# A helical minibinder on an N-acetyltransferase domain-containing protein

Our starting design was a 67-residue minibinder that laid two helices against a helical stretch of its target, an N-acetyltransferase domain-containing protein.

Target sequence: MTWLSPVTLSGPHARLEPLSRDHVAGLTDAVRDGELWKLWYTSIPSPEAMPSEIERRLGLQAAGSMLPFTVKDADGKVAGMTTYMNVDAANRRVEIGSTWYAQRVQRTALNNQCKLLLLTHAFEKLNCIAVEFRTHFFNHQSRRGIERLGAKLDGVLRSHQIAPNGTLRDTVVYSITAAEWPTVKAHLTYQMSERAR

Starting binder: SNSSSGLGGALNQQERNEVEKMIIEVAEMIVALAELAKKSKNKKEIEAIRAMRRELMVMLEKLEPLR

Folding the sequences together gives this model.
Amino acid sequence: MTWLSPVTLSGPHARLEPLSRDHVAGLTDAVRDGELWKLWYTSIPSPEAMPSEIERRLGLQAAGSMLPFTVKDADGKVAGMTTYMNVDAANRRVEIGSTWYAQRVQRTALNNQCKLLLLTHAFEKLNCIAVEFRTHFFNHQSRRGIERLGAKLDGVLRSHQIAPNGTLRDTVVYSITAAEWPTVKAHLTYQMSERAR
Amino acid sequence: SNSSSGLGGALNQQERNEVEKMIIEVAEMIVALAELAKKSKNKKEIEAIRAMRRELMVMLEKLEPLR
Repeated sequence: MTWLSPVTLSGPHARLEPLSRDHVAGLTDAVRDGELWKLWYTSIPSPEAMPSEIERRLGLQAAGSMLPFTVKDADGKVAGMTTYMNVDAANRRVEIGSTWYAQRVQRTALNNQCKLLLLTHAFEKLNCIAVEFRTHFFNHQSRRGIERLGAKLDGVLRSHQIAPNGTLRDTVVYSITAAEWPTVKAHLTYQMSERAR
Repeated sequence: SNSSSGLGGALNQQERNEVEKMIIEVAEMIVALAELAKKSKNKKEIEAIRAMRRELMVMLEKLEPLR
């Protein structure tokens, strides 16, 4: 049996379904909300590029390097994408990334629900030794979000990539380890109950 | 009006459409190679398929920013 296989993950605020070509219309609609693809520091696909992005992610899935999800909100409406990526079955490590959500859900419990579902599956079903998160050094909003999740800094890959605008990207690498997961789970569960008030 | 190779970094709409078609075709080839690897019983054949798949994955990485 393959270590990382397609799975549906569900909670009260989100449902993560294996990415399918049938999701193209919903994902195209979702990405228009907030015009997310226009941000220079993201690789979020435009509505017109959504079919090729779906095929790209399905190809990476077939190659064993990604398990892509379509994200649906509590009402079953398509709300975005997220993945396990940089899949390392030999060491039982994944990155959670390539994530975007429609603007309408960005200040809701959906993102925290998705992280809780993905981390629970990674640590408790896949027996990951660590789960990574990566972001641009200057994406301080993303860095704060990753740190509030309970991830700790592993390091900074200096001059890691050439960004689309020609600048050199430093990539900040964070992780949560298996030993830390019970405490992080308690933290996230508490955060979810606080937002319910 | 002049679409010479000297345009630099920005692609026009027709060129972006071509890139999107190439991404889809490369992704389909990766899927096909994954299916061939599952059917193969020959370790050298599997290694050759994986090498081709890695090259196609590099091609996807180069194409994605262009669309």

Every structure and binding effect here was computed, and none was measured.

The binder's first helix, from E20 to A34, ran along target A49, S52, E55, G59, A62 and A63. From its second helix, R53, M57, L60 and E64 covered target A63, L60 and R56. At the binder's tail, R67 formed a salt bridge with target E53.

## Trial 1: I30M/L60F

Binder I30 rested on target G59 and A63, and binder L60 on target R56. With methionine and phenylalanine in their places, the design was predicted to bind far worse. No reliable pose emerged. The larger side chains may have crowded the interface, but we cannot blame either one individually.

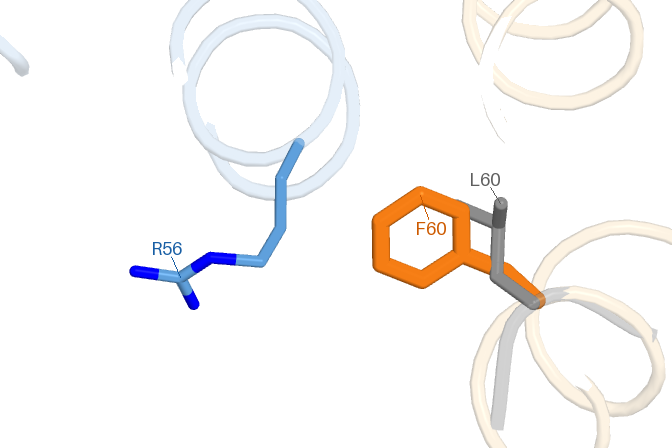
L60F near target R56, with the old binder laid onto the new pose, the old side chain gray, the new one orange and the target blue. In every panel, a dashed line is a polar contact in that particular model; the discussion ignores those that don't recur across predictions.

## Trial 2: V31I

On the binder's first helix, V31 touched only target A62. Isoleucine was predicted to bind far better, and this design became the current lead. I31 kept that contact and also reached target L58 and G59, so one extra carbon probably filled hydrophobic space that valine had left open.

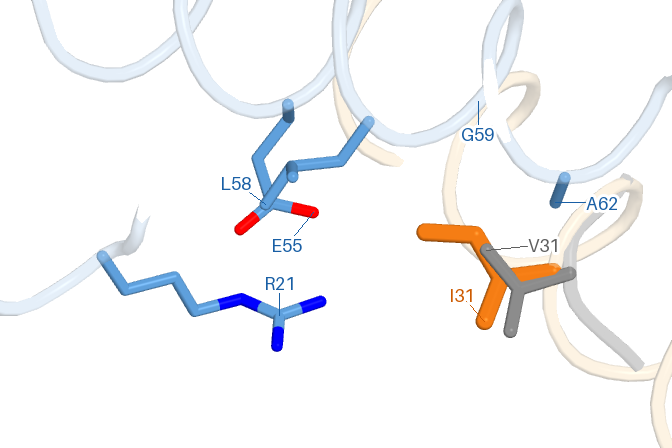
V31I with target R21, E55, L58, G59 and A62.

## Trial 3: A27I

One turn earlier, binder A27 lay against target E55. Isoleucine here was predicted to bind far worse than the current lead, and the binder found no convincing placement. The likely explanation is that the helices sat too close for a branched side chain.

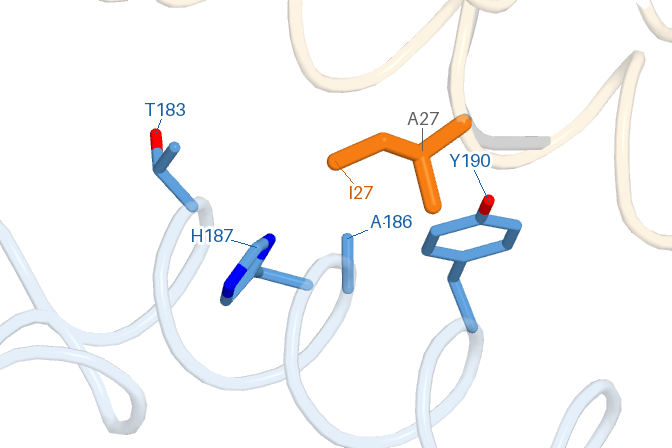
A27I with target T183, A186, H187 and Y190, the old binder overlaid on the new pose.

## Trial 4: E28H/L60Q

Binder E28 sat near the similarly charged target E55, while binder L60 now touched target R56 and L60. The histidine and glutamine pair was predicted to bind far worse. H28 hydrogen-bonded to target E55, but Q60 retained only target R56. Losing the contact between the leucines may have outweighed the new bond, though the mutations were not separated.

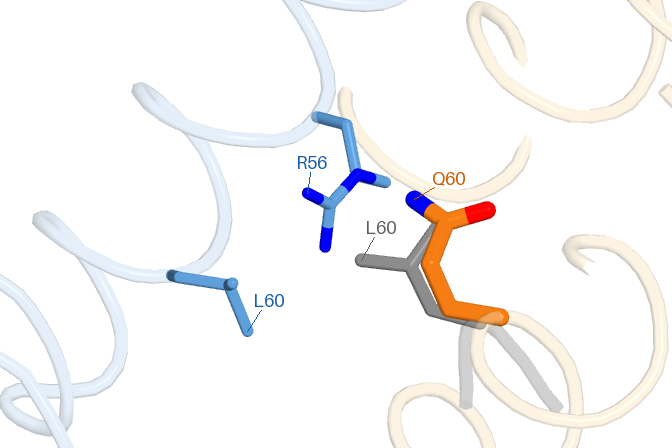
Binder L60Q beside target R56 and L60.

## Trial 5: G9F/I24A

G9, in a binder loop, shared a backbone hydrogen bond with target P164, and first-helix I24 leaned on target S52 and E55. Mutating both gave a design predicted to bind worse. F9 made no lasting contact, while A24 kept both neighbours. Binder R67 lost its hydrogen bond to target S52, and binder E64 traded packing on target R56 for a salt bridge. The lost hydrogen bonds or the smaller side chain at 24 could account for the decline.

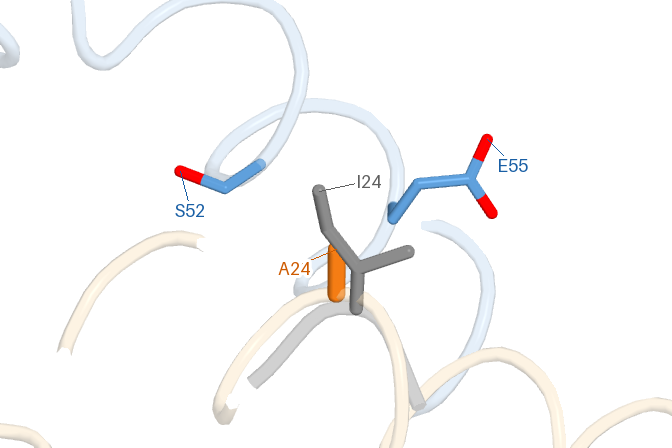
I24A against target S52 and E55.

## Trial 6: A27G

This trial removed the methyl group that binder A27 presented to target E55. The glycine variant was predicted to bind far worse and had no dependable pose. Since isoleucine also fared badly, alanine seemed to strike a balance: small enough to fit, yet able to pack and support the helix.

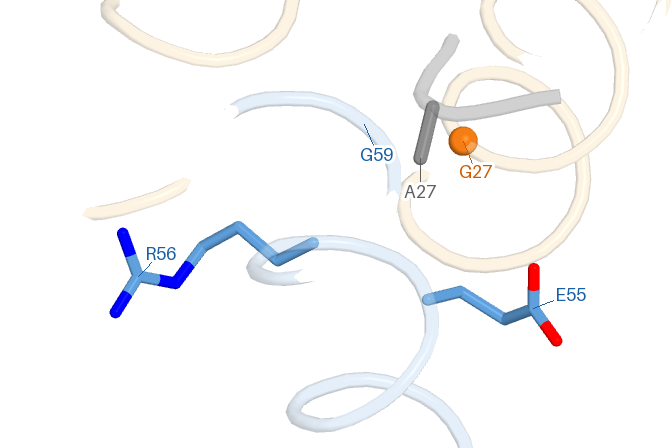
A27G with target E55, R56 and G59.

## Trial 7: I30V/R53L

In the current lead, binder I30 touched target G59, and second-helix R53 touched target A63. With valine and leucine substituted, the design was predicted to bind far worse. Its placement was too uncertain for contacts to explain why, and either mutation could have been responsible.

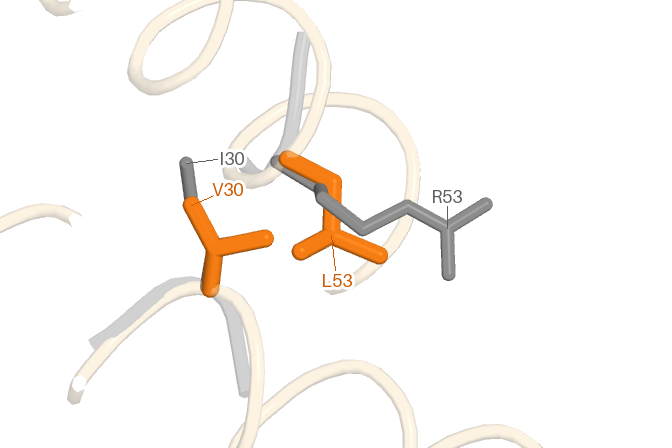
I30V/R53L, with the old binder overlaid on the new pose.

## Trial 8: R53Q/M57A

Both of these second-helix residues met target A63, and M57 also met target L60. Shortened to glutamine and alanine, they gave a design predicted to bind better, and joined V31I in the current lead.

Q53 stayed against target A63 and hydrogen-bonded to the backbone of target A62, while A57 only grazed the old partners. Binder I30 gained target A62 and A63, as binder A34 lost A62. The new bond or a closer seating may have helped, but neither mutation can take sole credit.

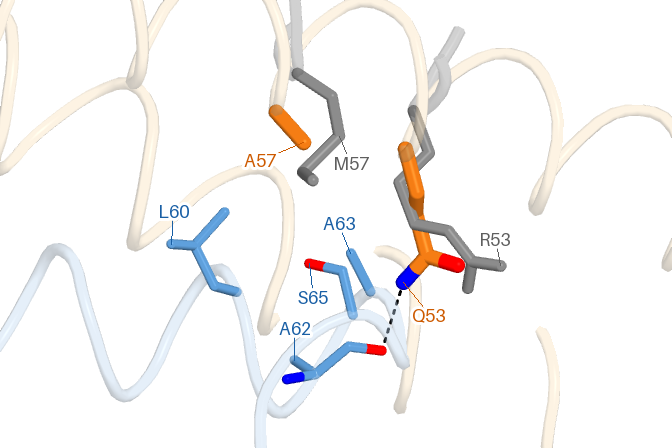
R53Q/M57A with target L60, A62, A63 and S65.

## Trial 9: L60S

Here binder L60, which spanned target R56 and L60, was changed alone. Serine was predicted to bind worse. It merely brushed target R56, suggesting that the position needed leucine's nonpolar reach to cover the arginine's stalk and the target leucine.

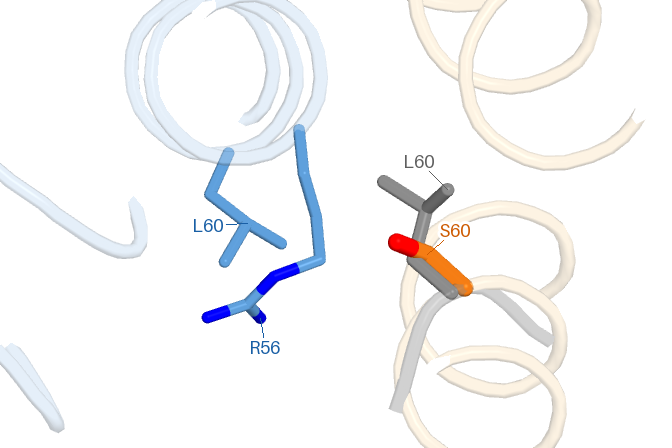
Binder L60S beside target R56 and L60.

## Trial 10: L7Y/L60A

Binder L7, in the loop, had no persistent partner, while binder L60 lay on target R56 and L60. Tyrosine and alanine together were predicted to bind far worse. Y7 found no partner either, A60 scarcely reached target R56, and binder Q53 lost its hydrogen bond, although binder A34 regained target A62. Lost packing at 60 was again a plausible cause, but the tyrosine may have contributed.

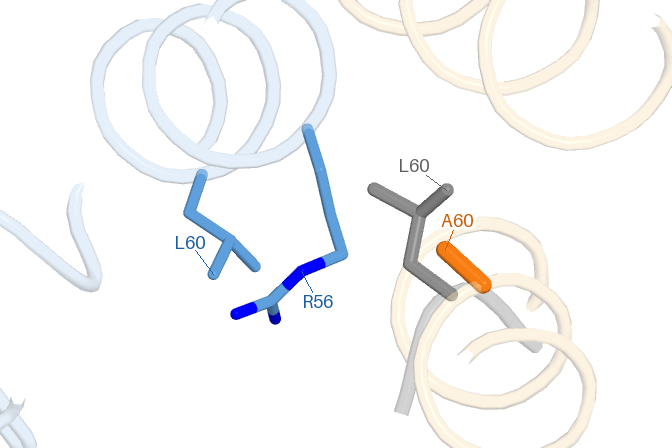
Binder L60A beside target R56 and L60.

## Trial 11: I30L/A48E

Binder I30 covered target G59, A62 and A63, whereas A48, on the second helix, had no regular contact. The double mutant was predicted to bind about as well as the current lead and was not kept. L30 touched only target G59, and binder E48 stayed off the interface. Binder A34 returned to target A62, perhaps making up for the lost packing.

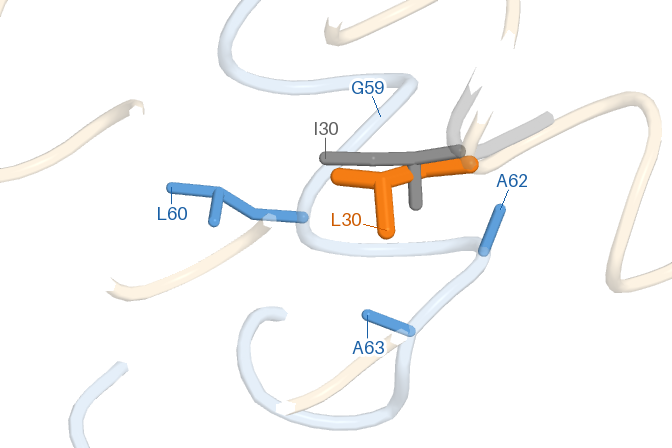
I30L with target G59, L60, A62 and A63.

## Trial 12: E20D/L60A

On the first helix, E20 lay against target A49 and S52 and hydrogen-bonded to the serine; binder L60 still touched target R56 and L60. With both shortened, the design was predicted to bind far worse. D20 kept the hydrogen bond but lost target A49, and A60 lost target L60. Among other shifts, binder I30 left target A62. This fitted a need for leucine at 60, without clearing E20D.

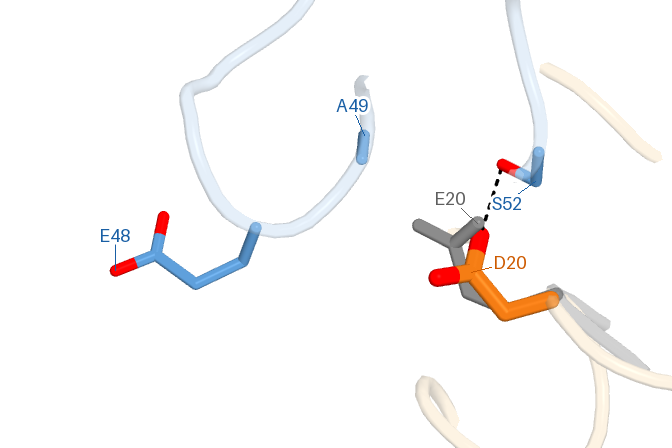
E20D with target E48, A49 and S52.

## Trial 13: E28R/E64A

Two binder glutamates faced negative charges: E28 near target E55, and E64 near target E53 while resting on target R56. Replacing them with arginine and alanine gave a design predicted to bind better, which became the current lead.

R28 formed a salt bridge with target E55, despite lying near the positive target R21, and A64 made only faint contact with target R56. Relief of repulsion probably helped, though we cannot divide the gain between the sites.

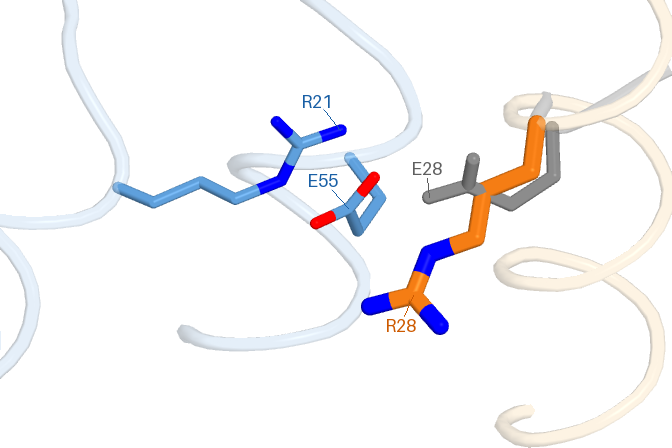
E28R with target R21 and E55.

## Trial 14: L7V

In the current lead, the binder's loop residue L7 touched target G166. Valine was predicted to bind about equally well, so leucine stayed. V7 held no consistent contact, suggesting that this interaction added little.

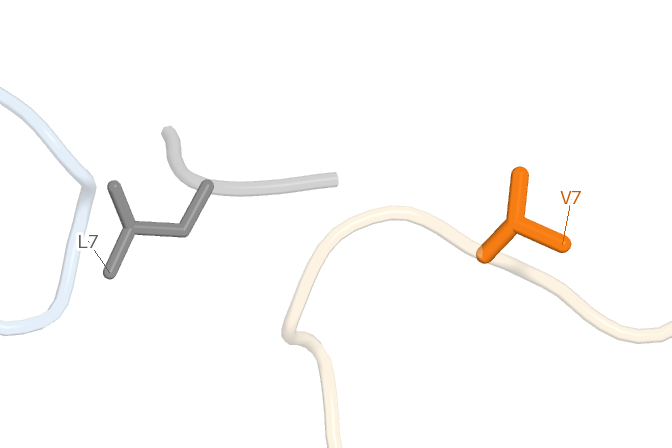
L7V, with the old binder overlaid on the new pose.

## Trial 15: A27G/I31K

Binder A27 met target E55, and binder I31 covered target L58, G59 and A62. The glycine and lysine variant was predicted to bind far worse, with no trustworthy pose. A27G alone had already been very costly in an earlier lead, so any further penalty from placing a charge on that nonpolar patch remained uncertain.

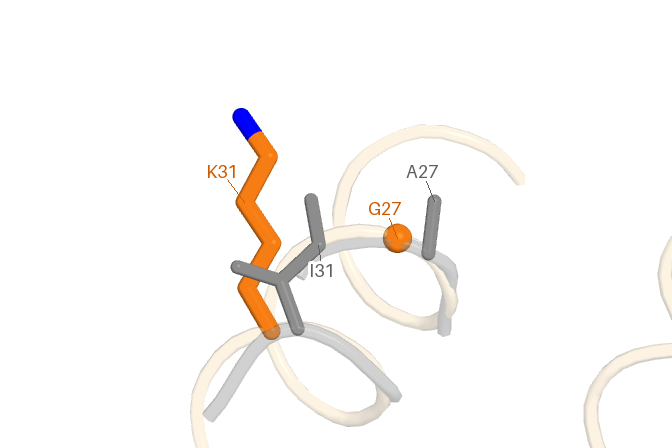
A27G/I31K, with the old binder overlaid on the new pose.

## E28R/V31I/R53Q/M57A/E64A: what this target wants

The best design overall came from trial 13 and was predicted to bind far better than the start. Its confidently modelled interface also included a salt bridge from binder E61 to target R56.

Final binder: SNSSSGLGGALNQQERNEVEKMIIEVARMIIALAELAKKSKNKKEIEAIRAMQRELAVMLEKLAPLR

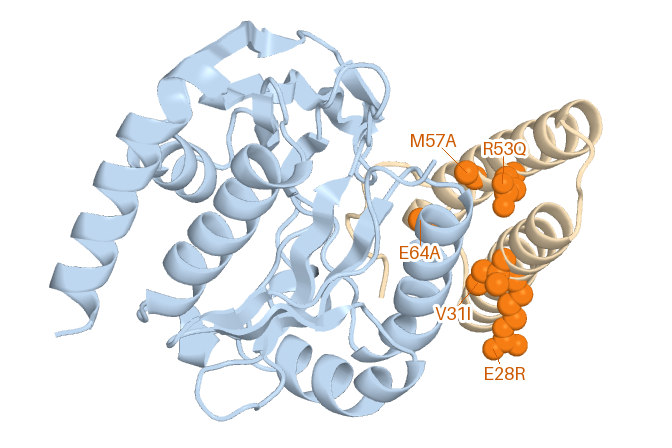
The whole final complex, with the target pale blue, the binder pale orange and side chains that differ from the start as orange spheres.

So what should we take away? The predictions favored a closely fitted nonpolar centre on the binder: alanine at 27 against target E55, isoleucine at 31 over target L58, G59 and A62, and leucine at 60 across target R56 and L60. Binder position 30 accepted isoleucine or, in one paired change, leucine.

Around that centre, they favored two pairs: glutamine at 53, bonding to the target backbone, with alanine at 57; and arginine at 28, facing target E55, with alanine at 64. They argued against glycine or bulk at 27, small or polar residues at 60 and, more tentatively, acidic side chains beside target E53 and E55.